Scientist: The target is bis(5'-nucleosyl)-tetraphosphatase [asymmetrical] from Planctomycetia.

Target sequence: MGKDSEPIRAAGVLLFRQTPGREFLLMRHPDRWDLPKGHLEPGESEEQAALRELEEETGIPREAVRLDPRFRYESRYEVRPRRQPNRWVPKVLAIFLGELVEPHEVHVTEHDSYRWWPWPPQASIQKMAIDPLLKAVADYWQEPLRWGESDGEDLHEDRR

Starting minibinder sequence: MEFEDVKAAFLEGPYAEFAESLDPTRREGFEIILERKWEETGDEAEVERLVEKFFDRHEAVIYR

Predicted structure:
Amino acid sequence: MGKDSEPIRAAGVLLFRQTPGREFLLMRHPDRWDLPKGHLEPGESEEQAALRELEEETGIPREAVRLDPRFRYESRYEVRPRRQPNRWVPKVLAIFLGELVEPHEVHVTEHDSYRWWPWPPQASIQKMAIDPLLKAVADYWQEPLRWGESDGEDLHEDRR
Amino acid sequence: MEFEDVKAAFLEGPYAEFAESLDPTRREGFEIILERKWEETGDEAEVERLVEKFFDRHEAVIYR
């Protein structure tokens, strides 16, 4: 009973755009891909937090994004906050599907860079945090992915 | 009051070291977001809250 951990609540958006084809936005850290996301503020809904964090991290205004009201992906894991390095804290992340309703540029504020990835991706992007989300979206859209579910070397190329 | 005055109050004042620590790409994105917040709210306190949030996020990364 010594672990008093109210979960950190966070929300983010897997943002899609339609150019010639459908693409989704990921943000680049030095060692991983992630999506725009962050902690809820007091009194915010998860959707409000997701759109606010998208705007703060990419410059895309929340008015330019329509969230799918029927999709919510939840991920639960533990983190070790840098200000409390000896304590593991549970985190609950809610991810929504968003669609750009008008073109906007991305302006990074805390990430190294970004990329618009084609949907469906041709190969696994990142087994933790990204591939499971993409599979959940594929299942929701009834558009099966052809890579992350076969075996670990189902691609014909040898570089990733 | 103009955005440049608001920006200077924070980024040449209490958050100058933070602002200097950002690479040019992040600095540009950060200032764009601040200007948009100013244009939307006209509220210096809302801009400062956003500056403080970005500063706090920067501090957390430094200690990884």

All structures and binding effects here are computed, not measured.

Do Arg26Leu, Ala45Glu and His58Phe together make this binder stickier to the target?

Colleague: No, it is predicted to be far less sticky, with no reliable docking. In the parent sequence, Arg26 lies against target Thr109 and Glu110, hydrogen-bonds to the backbone of Glu110 and His111, and forms a salt bridge with Asp112. Leucine's side chain cannot make those polar links. Binder positions 45 and 58 have no stable contacts, so I suspect Arg26Leu, though it isn't isolated.

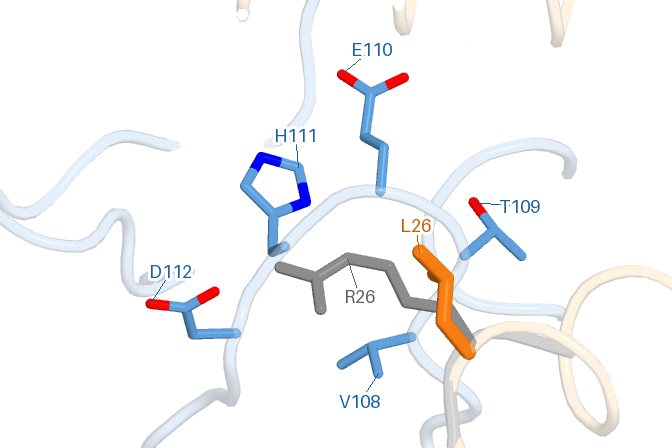
Arg26Leu overlaid on the parent pose near target Thr109 to Asp112, with the old side chain gray, the new one orange and target residues blue. Here and below, any dashes link polar atoms that lie close in one sampled model; only those that persist from model to model count as bonds in the text.

Scientist: Does the Ile33Met mutant retain, exceed or fall short of the parent's binding?

Colleague: It falls short in the prediction. Binder Ile33, in the third helix, grazes target Glu55, Glu56, Gly59 and Thr109, whereas the mutant finds no dependable placement. Methionine is also hydrophobic, so its longer, more flexible shape may be the problem.

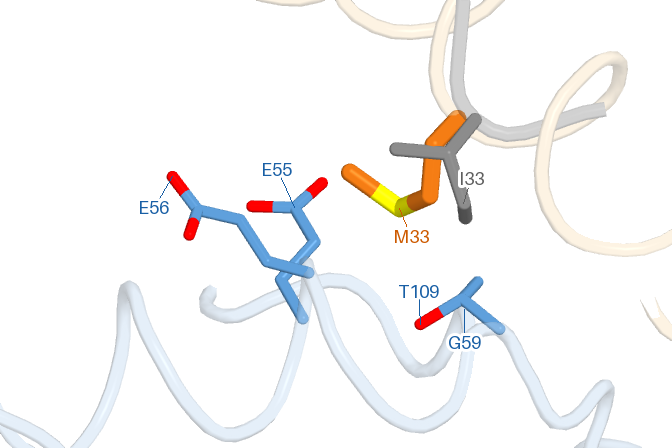
Ile33Met beside target Glu55, Glu56, Gly59 and Thr109.

Scientist: Suppose Phe54Tyr and Ala60Leu go in. What happens to binding?

Colleague: Predicted binding decreases. In the binder's fourth helix, Phe54 rests against target Glu56 and Thr109, but tyrosine keeps only Thr109, and binder Lys53 also stops pressing on Glu56. Leu60 loses alanine's faint contact with target Arg82. The added hydroxyl may fit poorly, but either replacement could be responsible.

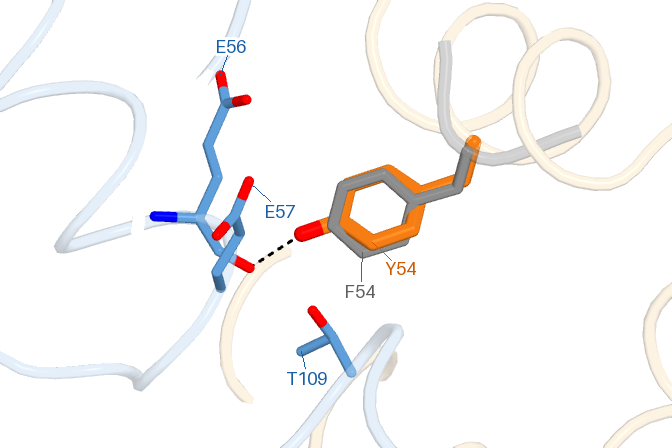
Phe54Tyr with target Glu56, Glu57 and Thr109.

Scientist: In the model, does Phe30Arg tighten or loosen the complex?

Colleague: Neither; modelled binding is about the same. Binder Phe30 only brushes target Thr109, while arginine sits against it and hydrogen-bonds to its backbone. The pose shifts, bringing binder Ile33 onto Thr109 and Ile62 onto target Trp88, but taking Phe54 off Glu56. Gains and losses seem to cancel, and the parent stays.

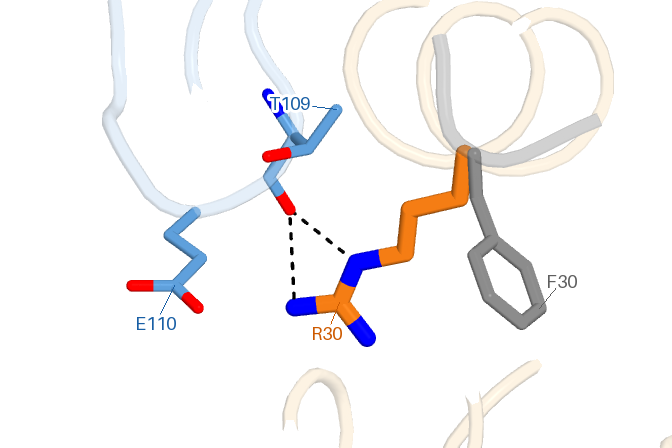
Phe30Arg next to target Thr109 and Glu110.

Scientist: Do Gly29Ile, Ile32Asn and Phe54Thr make a better binder?

Colleague: No, a far worse one by prediction, without a trustworthy pose. Binder Gly29 skims the target loop from His107 to Thr109, where isoleucine may be too bulky. Asn32 and Thr54 also offer less nonpolar surface than the side chains that meet target His107, Glu56 and Thr109 in the parent. Any of these could matter.

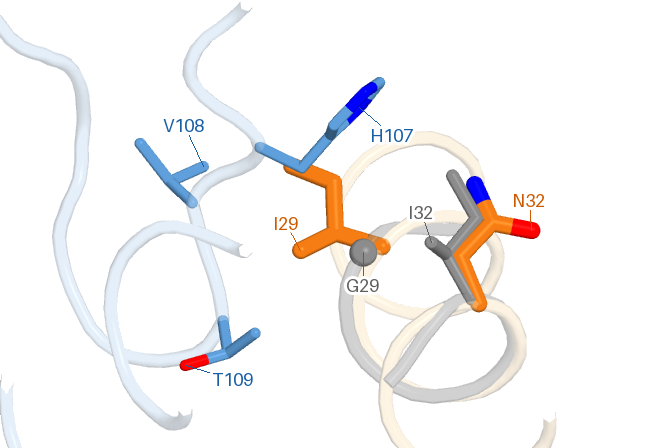
Gly29Ile and Ile32Asn overlaid on the parent pose by target His107, Val108 and Thr109.

Scientist: Is binding impaired by Ile33Arg with Glu59Asp?

Colleague: Yes, severely in the prediction, and no convincing complex forms. Binder Glu59 has no lasting target contact, which points toward position 33. Arginine might seem suited to target Glu55 and Glu56, but, like methionine, it may be too long here. The accompanying replacement leaves that uncertain.

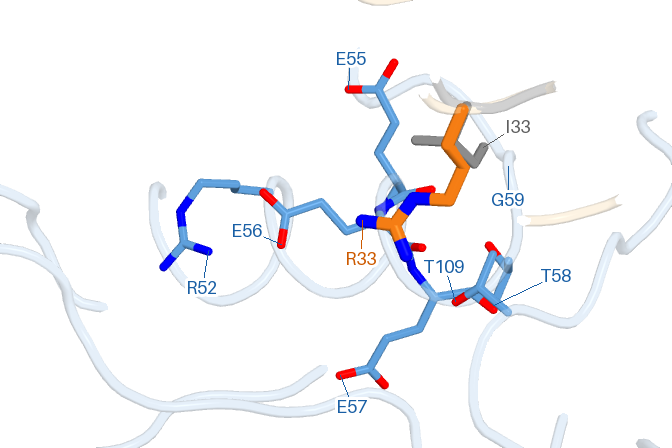
Ile33Arg overlaid on the parent pose near target Glu55, Glu56, Gly59 and Thr109.

Scientist: Is the mutant with Arg36Gly and Leu50Phe stickier?

Colleague: No, it is computed to be much less sticky, and its placement is unreliable. Binder Arg36 normally touches target Gly59 and hydrogen-bonds to its backbone. Glycine removes that side chain and can destabilize a helix. Phenylalanine might also crowd the spot where binder Leu50 meets target Glu56.

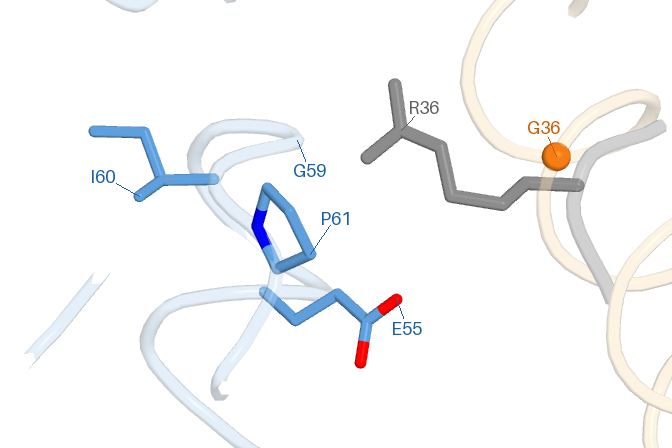
Arg36Gly with target Glu55, Gly59, Ile60 and Pro61.

Scientist: How does binding with Arg26Glu, Arg57Tyr and Arg64Ser compare with the parent's?

Colleague: It is predicted to fall short, with no settled pose. Glu26 puts a negative charge where arginine pairs with target Asp112, and Tyr57 cannot reproduce Arg57's salt bridges to target Glu53, Glu56 and Glu110. Ser64 removes a like charge near target Arg32, but losing positive charges opposite an acidic surface probably outweighs any relief.

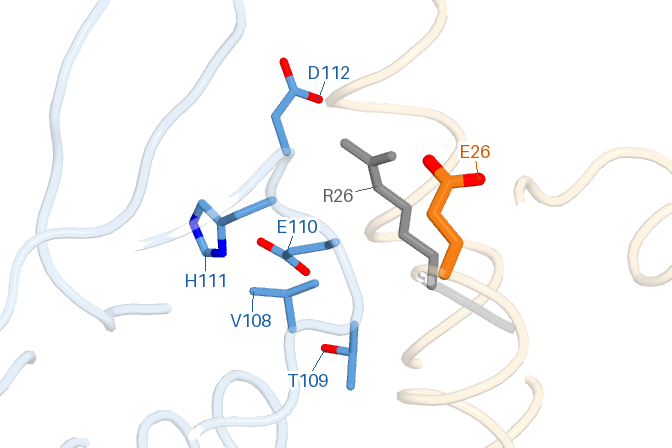
Arg26Glu overlaid on the parent pose beside target Thr109, Glu110, His111 and Asp112.

Scientist: What happens to binding with Ile33Leu?

Colleague: Predicted binding increases. Where isoleucine makes only glancing contact, leucine settles against target Glu55, Glu56 and Thr109. Binder Arg36 gains contact with target Pro61, though Leu50 and Lys53 no longer lean on Glu56. Leucine branches farther from the backbone than isoleucine and is more compact than methionine or arginine, which may suit this space. This mutant becomes the parent sequence.

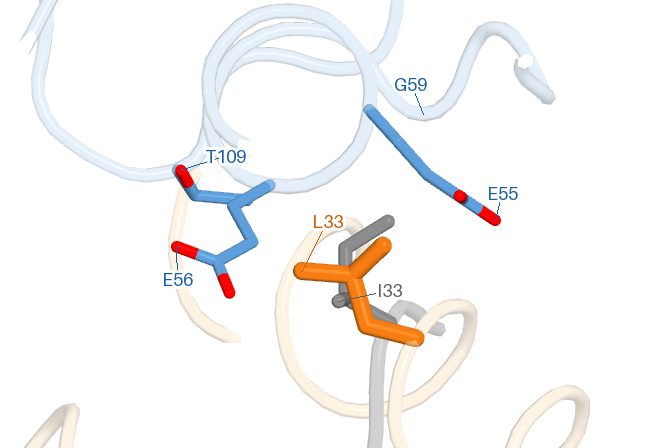
Ile33Leu among target Glu55, Glu56, Gly59 and Thr109.

Scientist: Does Asp23Ser tighten or loosen the modelled complex?

Colleague: It loosens the modelled complex greatly. Neither residue at this binder loop position holds a target contact, yet Leu33 comes away from target Thr109. Aspartate may help set up the helix that follows, but the contacts hardly explain so large a drop.

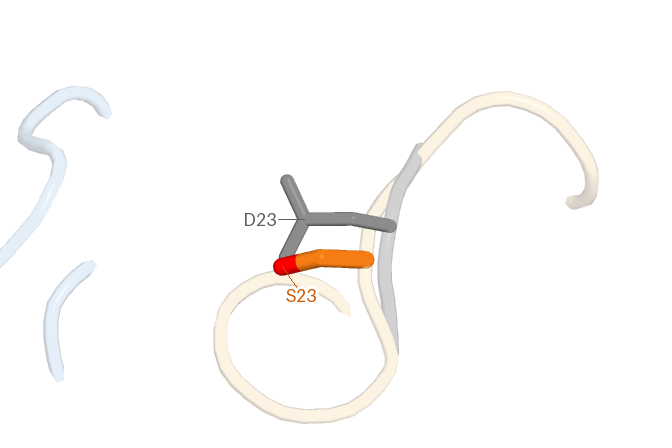
Asp23Ser, with no target residue close enough to draw.

Scientist: Is it a better binder with Lys53Gln, Arg57Val and Tyr63Val?

Colleague: No, the prediction is far worse, with no credible docking. Binder Lys53 forms salt bridges with target Glu41 and Glu56, and Arg57 with Glu53, Glu56 and Glu110. Neutral replacements forfeit these, which likely costs more than easing repulsion from target Arg52 saves. Binder Tyr63 has a backbone hydrogen bond with target Arg82, so its replacement could contribute too.

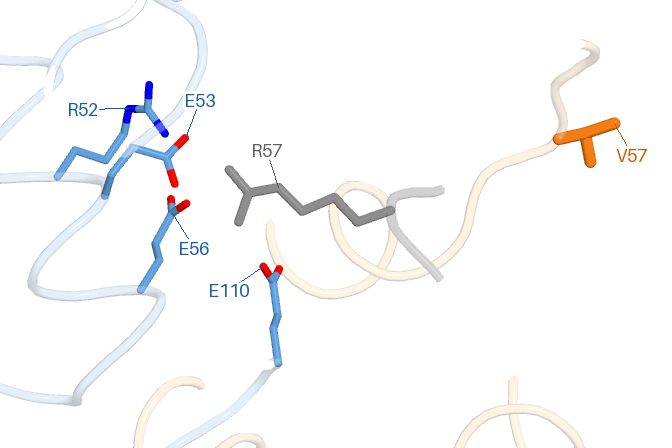
Arg57Val overlaid on the parent pose near target Arg52, Glu53, Glu56 and Glu110.

Scientist: Do Ala9Leu, Thr25Lys and Glu28Gln impair binding?

Colleague: Not at all; predicted binding is enhanced. Binder Thr25 scarcely reaches target Val108, whereas the longer lysine lies along it and hydrogen-bonds to the backbone of Asp112. Binder Arg26 gains contact with target His111, while Arg36 leaves Pro61. Gln28 sheds a negative charge and still just grazes target His107, and position 9 stays off the interface. Lys25 is the likeliest contributor, though it isn't isolated. All three enter the parent sequence.

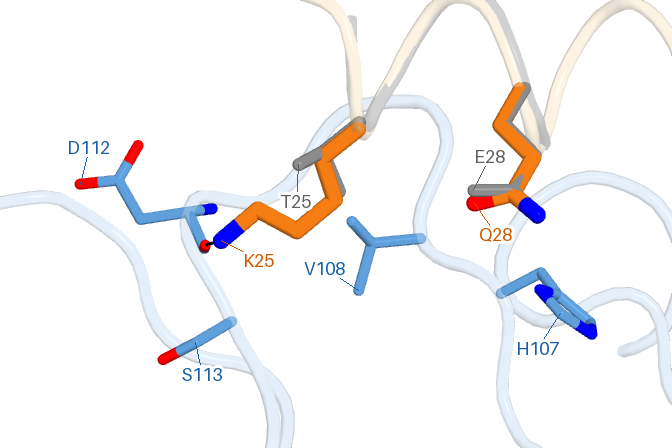
Thr25Lys and Glu28Gln with target His107, Val108, Asp112 and Ser113.

Scientist: Does Glu59Leu make the binder stickier?

Colleague: No, it is predicted to be about equally sticky. Neither glutamate nor leucine at this spot in the binder's fourth helix engages the target steadily. The parent is kept.

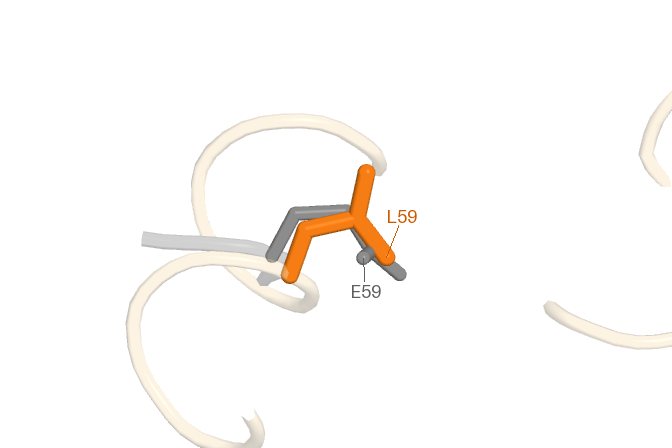
Glu59Leu, with no target residue within drawing range.

Scientist: In this parent sequence, does Asp23Ser retain, exceed or fall short of current binding?

Colleague: It falls short in the model, though less drastically than before. Position 23 still makes no stable contact. Nearby, binder Arg26 gains a hydrogen bond to the backbone of target Thr109, but loses its hold on His111 and its salt bridge to Asp112. The loop may influence how that arginine is presented.

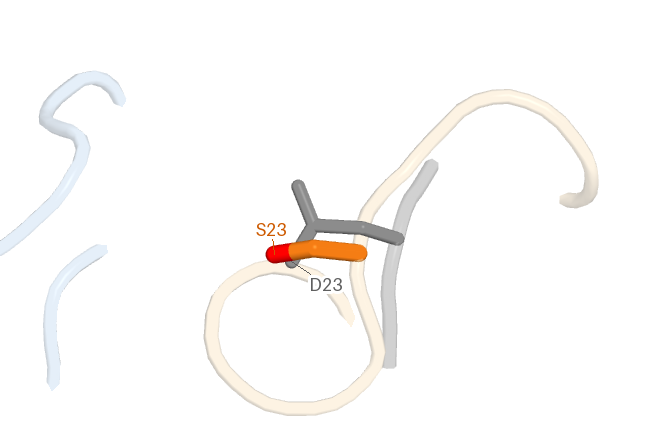
Asp23Ser, with no target residue near enough to show.

Scientist: And if Pro14Lys accompanies Asp23Ser, what happens to binding?

Colleague: Predicted binding stays about put, so the parent stands. Neither binder loop position contacts the target steadily, but the pose shifts. Binder Lys25 loses target Val108 and Asp112, and Arg26 trades its hydrogen bond to the His111 backbone for one to Thr109. Lys14 may offset the serine's cost, though the contacts don't show how.

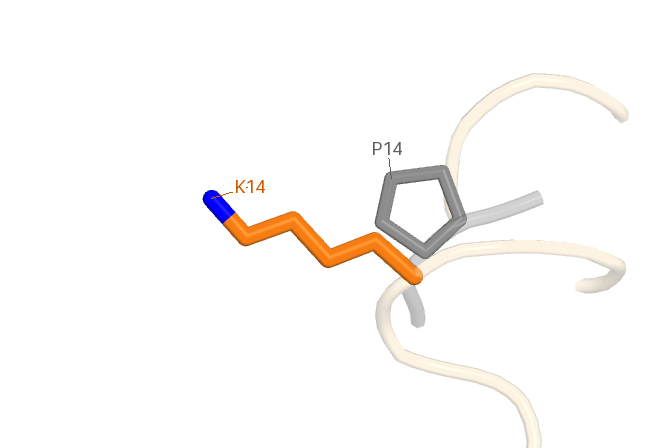
Pro14Lys, with no target residue close enough to appear.

Scientist: Do Phe30Tyr and Phe54His tighten or loosen the complex?

Colleague: They loosen it in the model. Binder Tyr30 meets target Thr109 more fully than phenylalanine does. His54 keeps Phe54's contacts with target Glu56 and Glu110 and adds hydrogen bonds to them, but loses Thr109. Binder Leu33 leaves target Glu55, and Arg26 again switches from the His111 backbone to Thr109. The new hydrogen bonds may not repay the lost nonpolar fit, though the two replacements can't be separated.

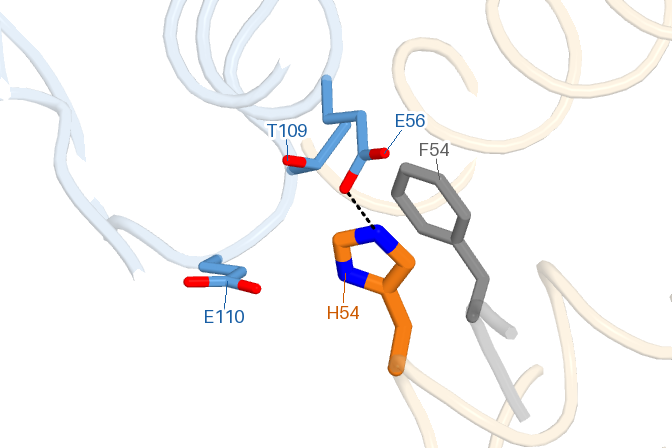
Phe54His beside target Glu56, Thr109 and Glu110.

Scientist: Do Pro14Lys and Glu59Leu together make a better binder?

Colleague: Yes, they are predicted to, and both are carried forward. Neither position has a persistent target contact before or after, so contacts don't explain the gain. Glu59Leu alone changes little, suggesting a role for Lys14 or the combination, perhaps through the binder's fold or its more positive charge.

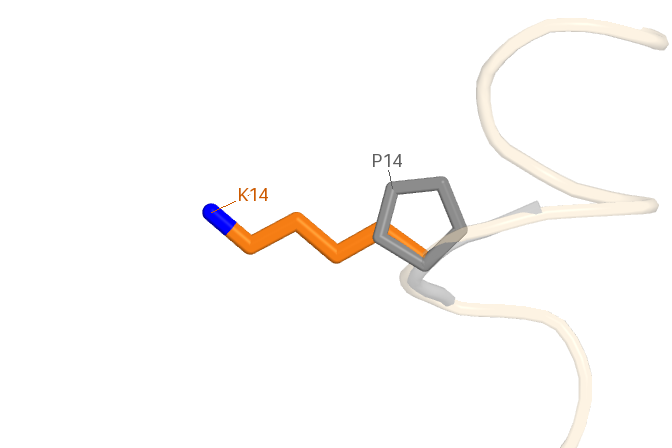
Pro14Lys, shown without target residues because none is close enough.

Scientist: Which design is best overall?

Colleague: That one, carrying Ala9Leu, Pro14Lys, Thr25Lys, Glu28Gln, Ile33Leu and Glu59Leu. It is predicted to bind far better than the starting design, with a confidently modelled interface.

Final sequence: MEFEDVKALFLEGKYAEFAESLDPKRRQGFEILLERKWEETGDEAEVERLVEKFFDRHLAVIYR

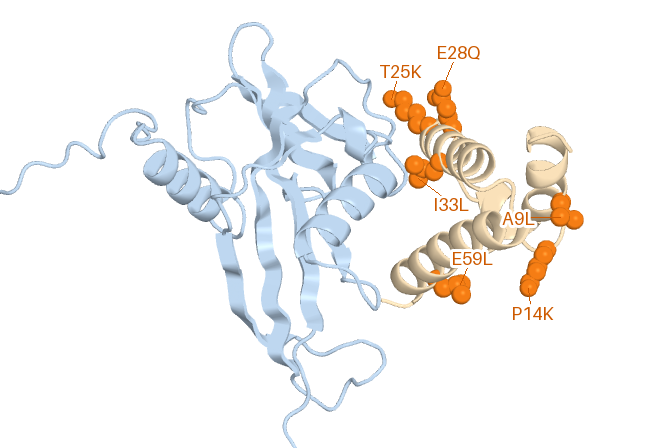
The whole final complex, with the target pale blue, the binder pale orange and side chains that differ from the start as orange spheres.

Scientist: So what does this target want from a binder?

Colleague: The predictions favor positive side chains facing its acidic surface. Binder Arg26 pairs with target Asp112 and the His111 backbone, Arg36 with Glu55 and the Gly59 backbone, Lys53 with Glu41 and Glu56, and Arg57 with Glu53, Glu56 and Glu110. Among these they favor well-fitted nonpolar surfaces: binder Leu33 and Phe54 against target Glu56 and Thr109, Ile32 against His107, and the stem of Lys25 along Val108.

They disfavor long, flexible side chains at binder position 33, and Asp23Ser on its own, even though that loop residue sits off the interface. Mutants that remove the key positive charges, enlarge Gly29 or make position 54 more polar also fare worse in the model, although those replacements always come with others.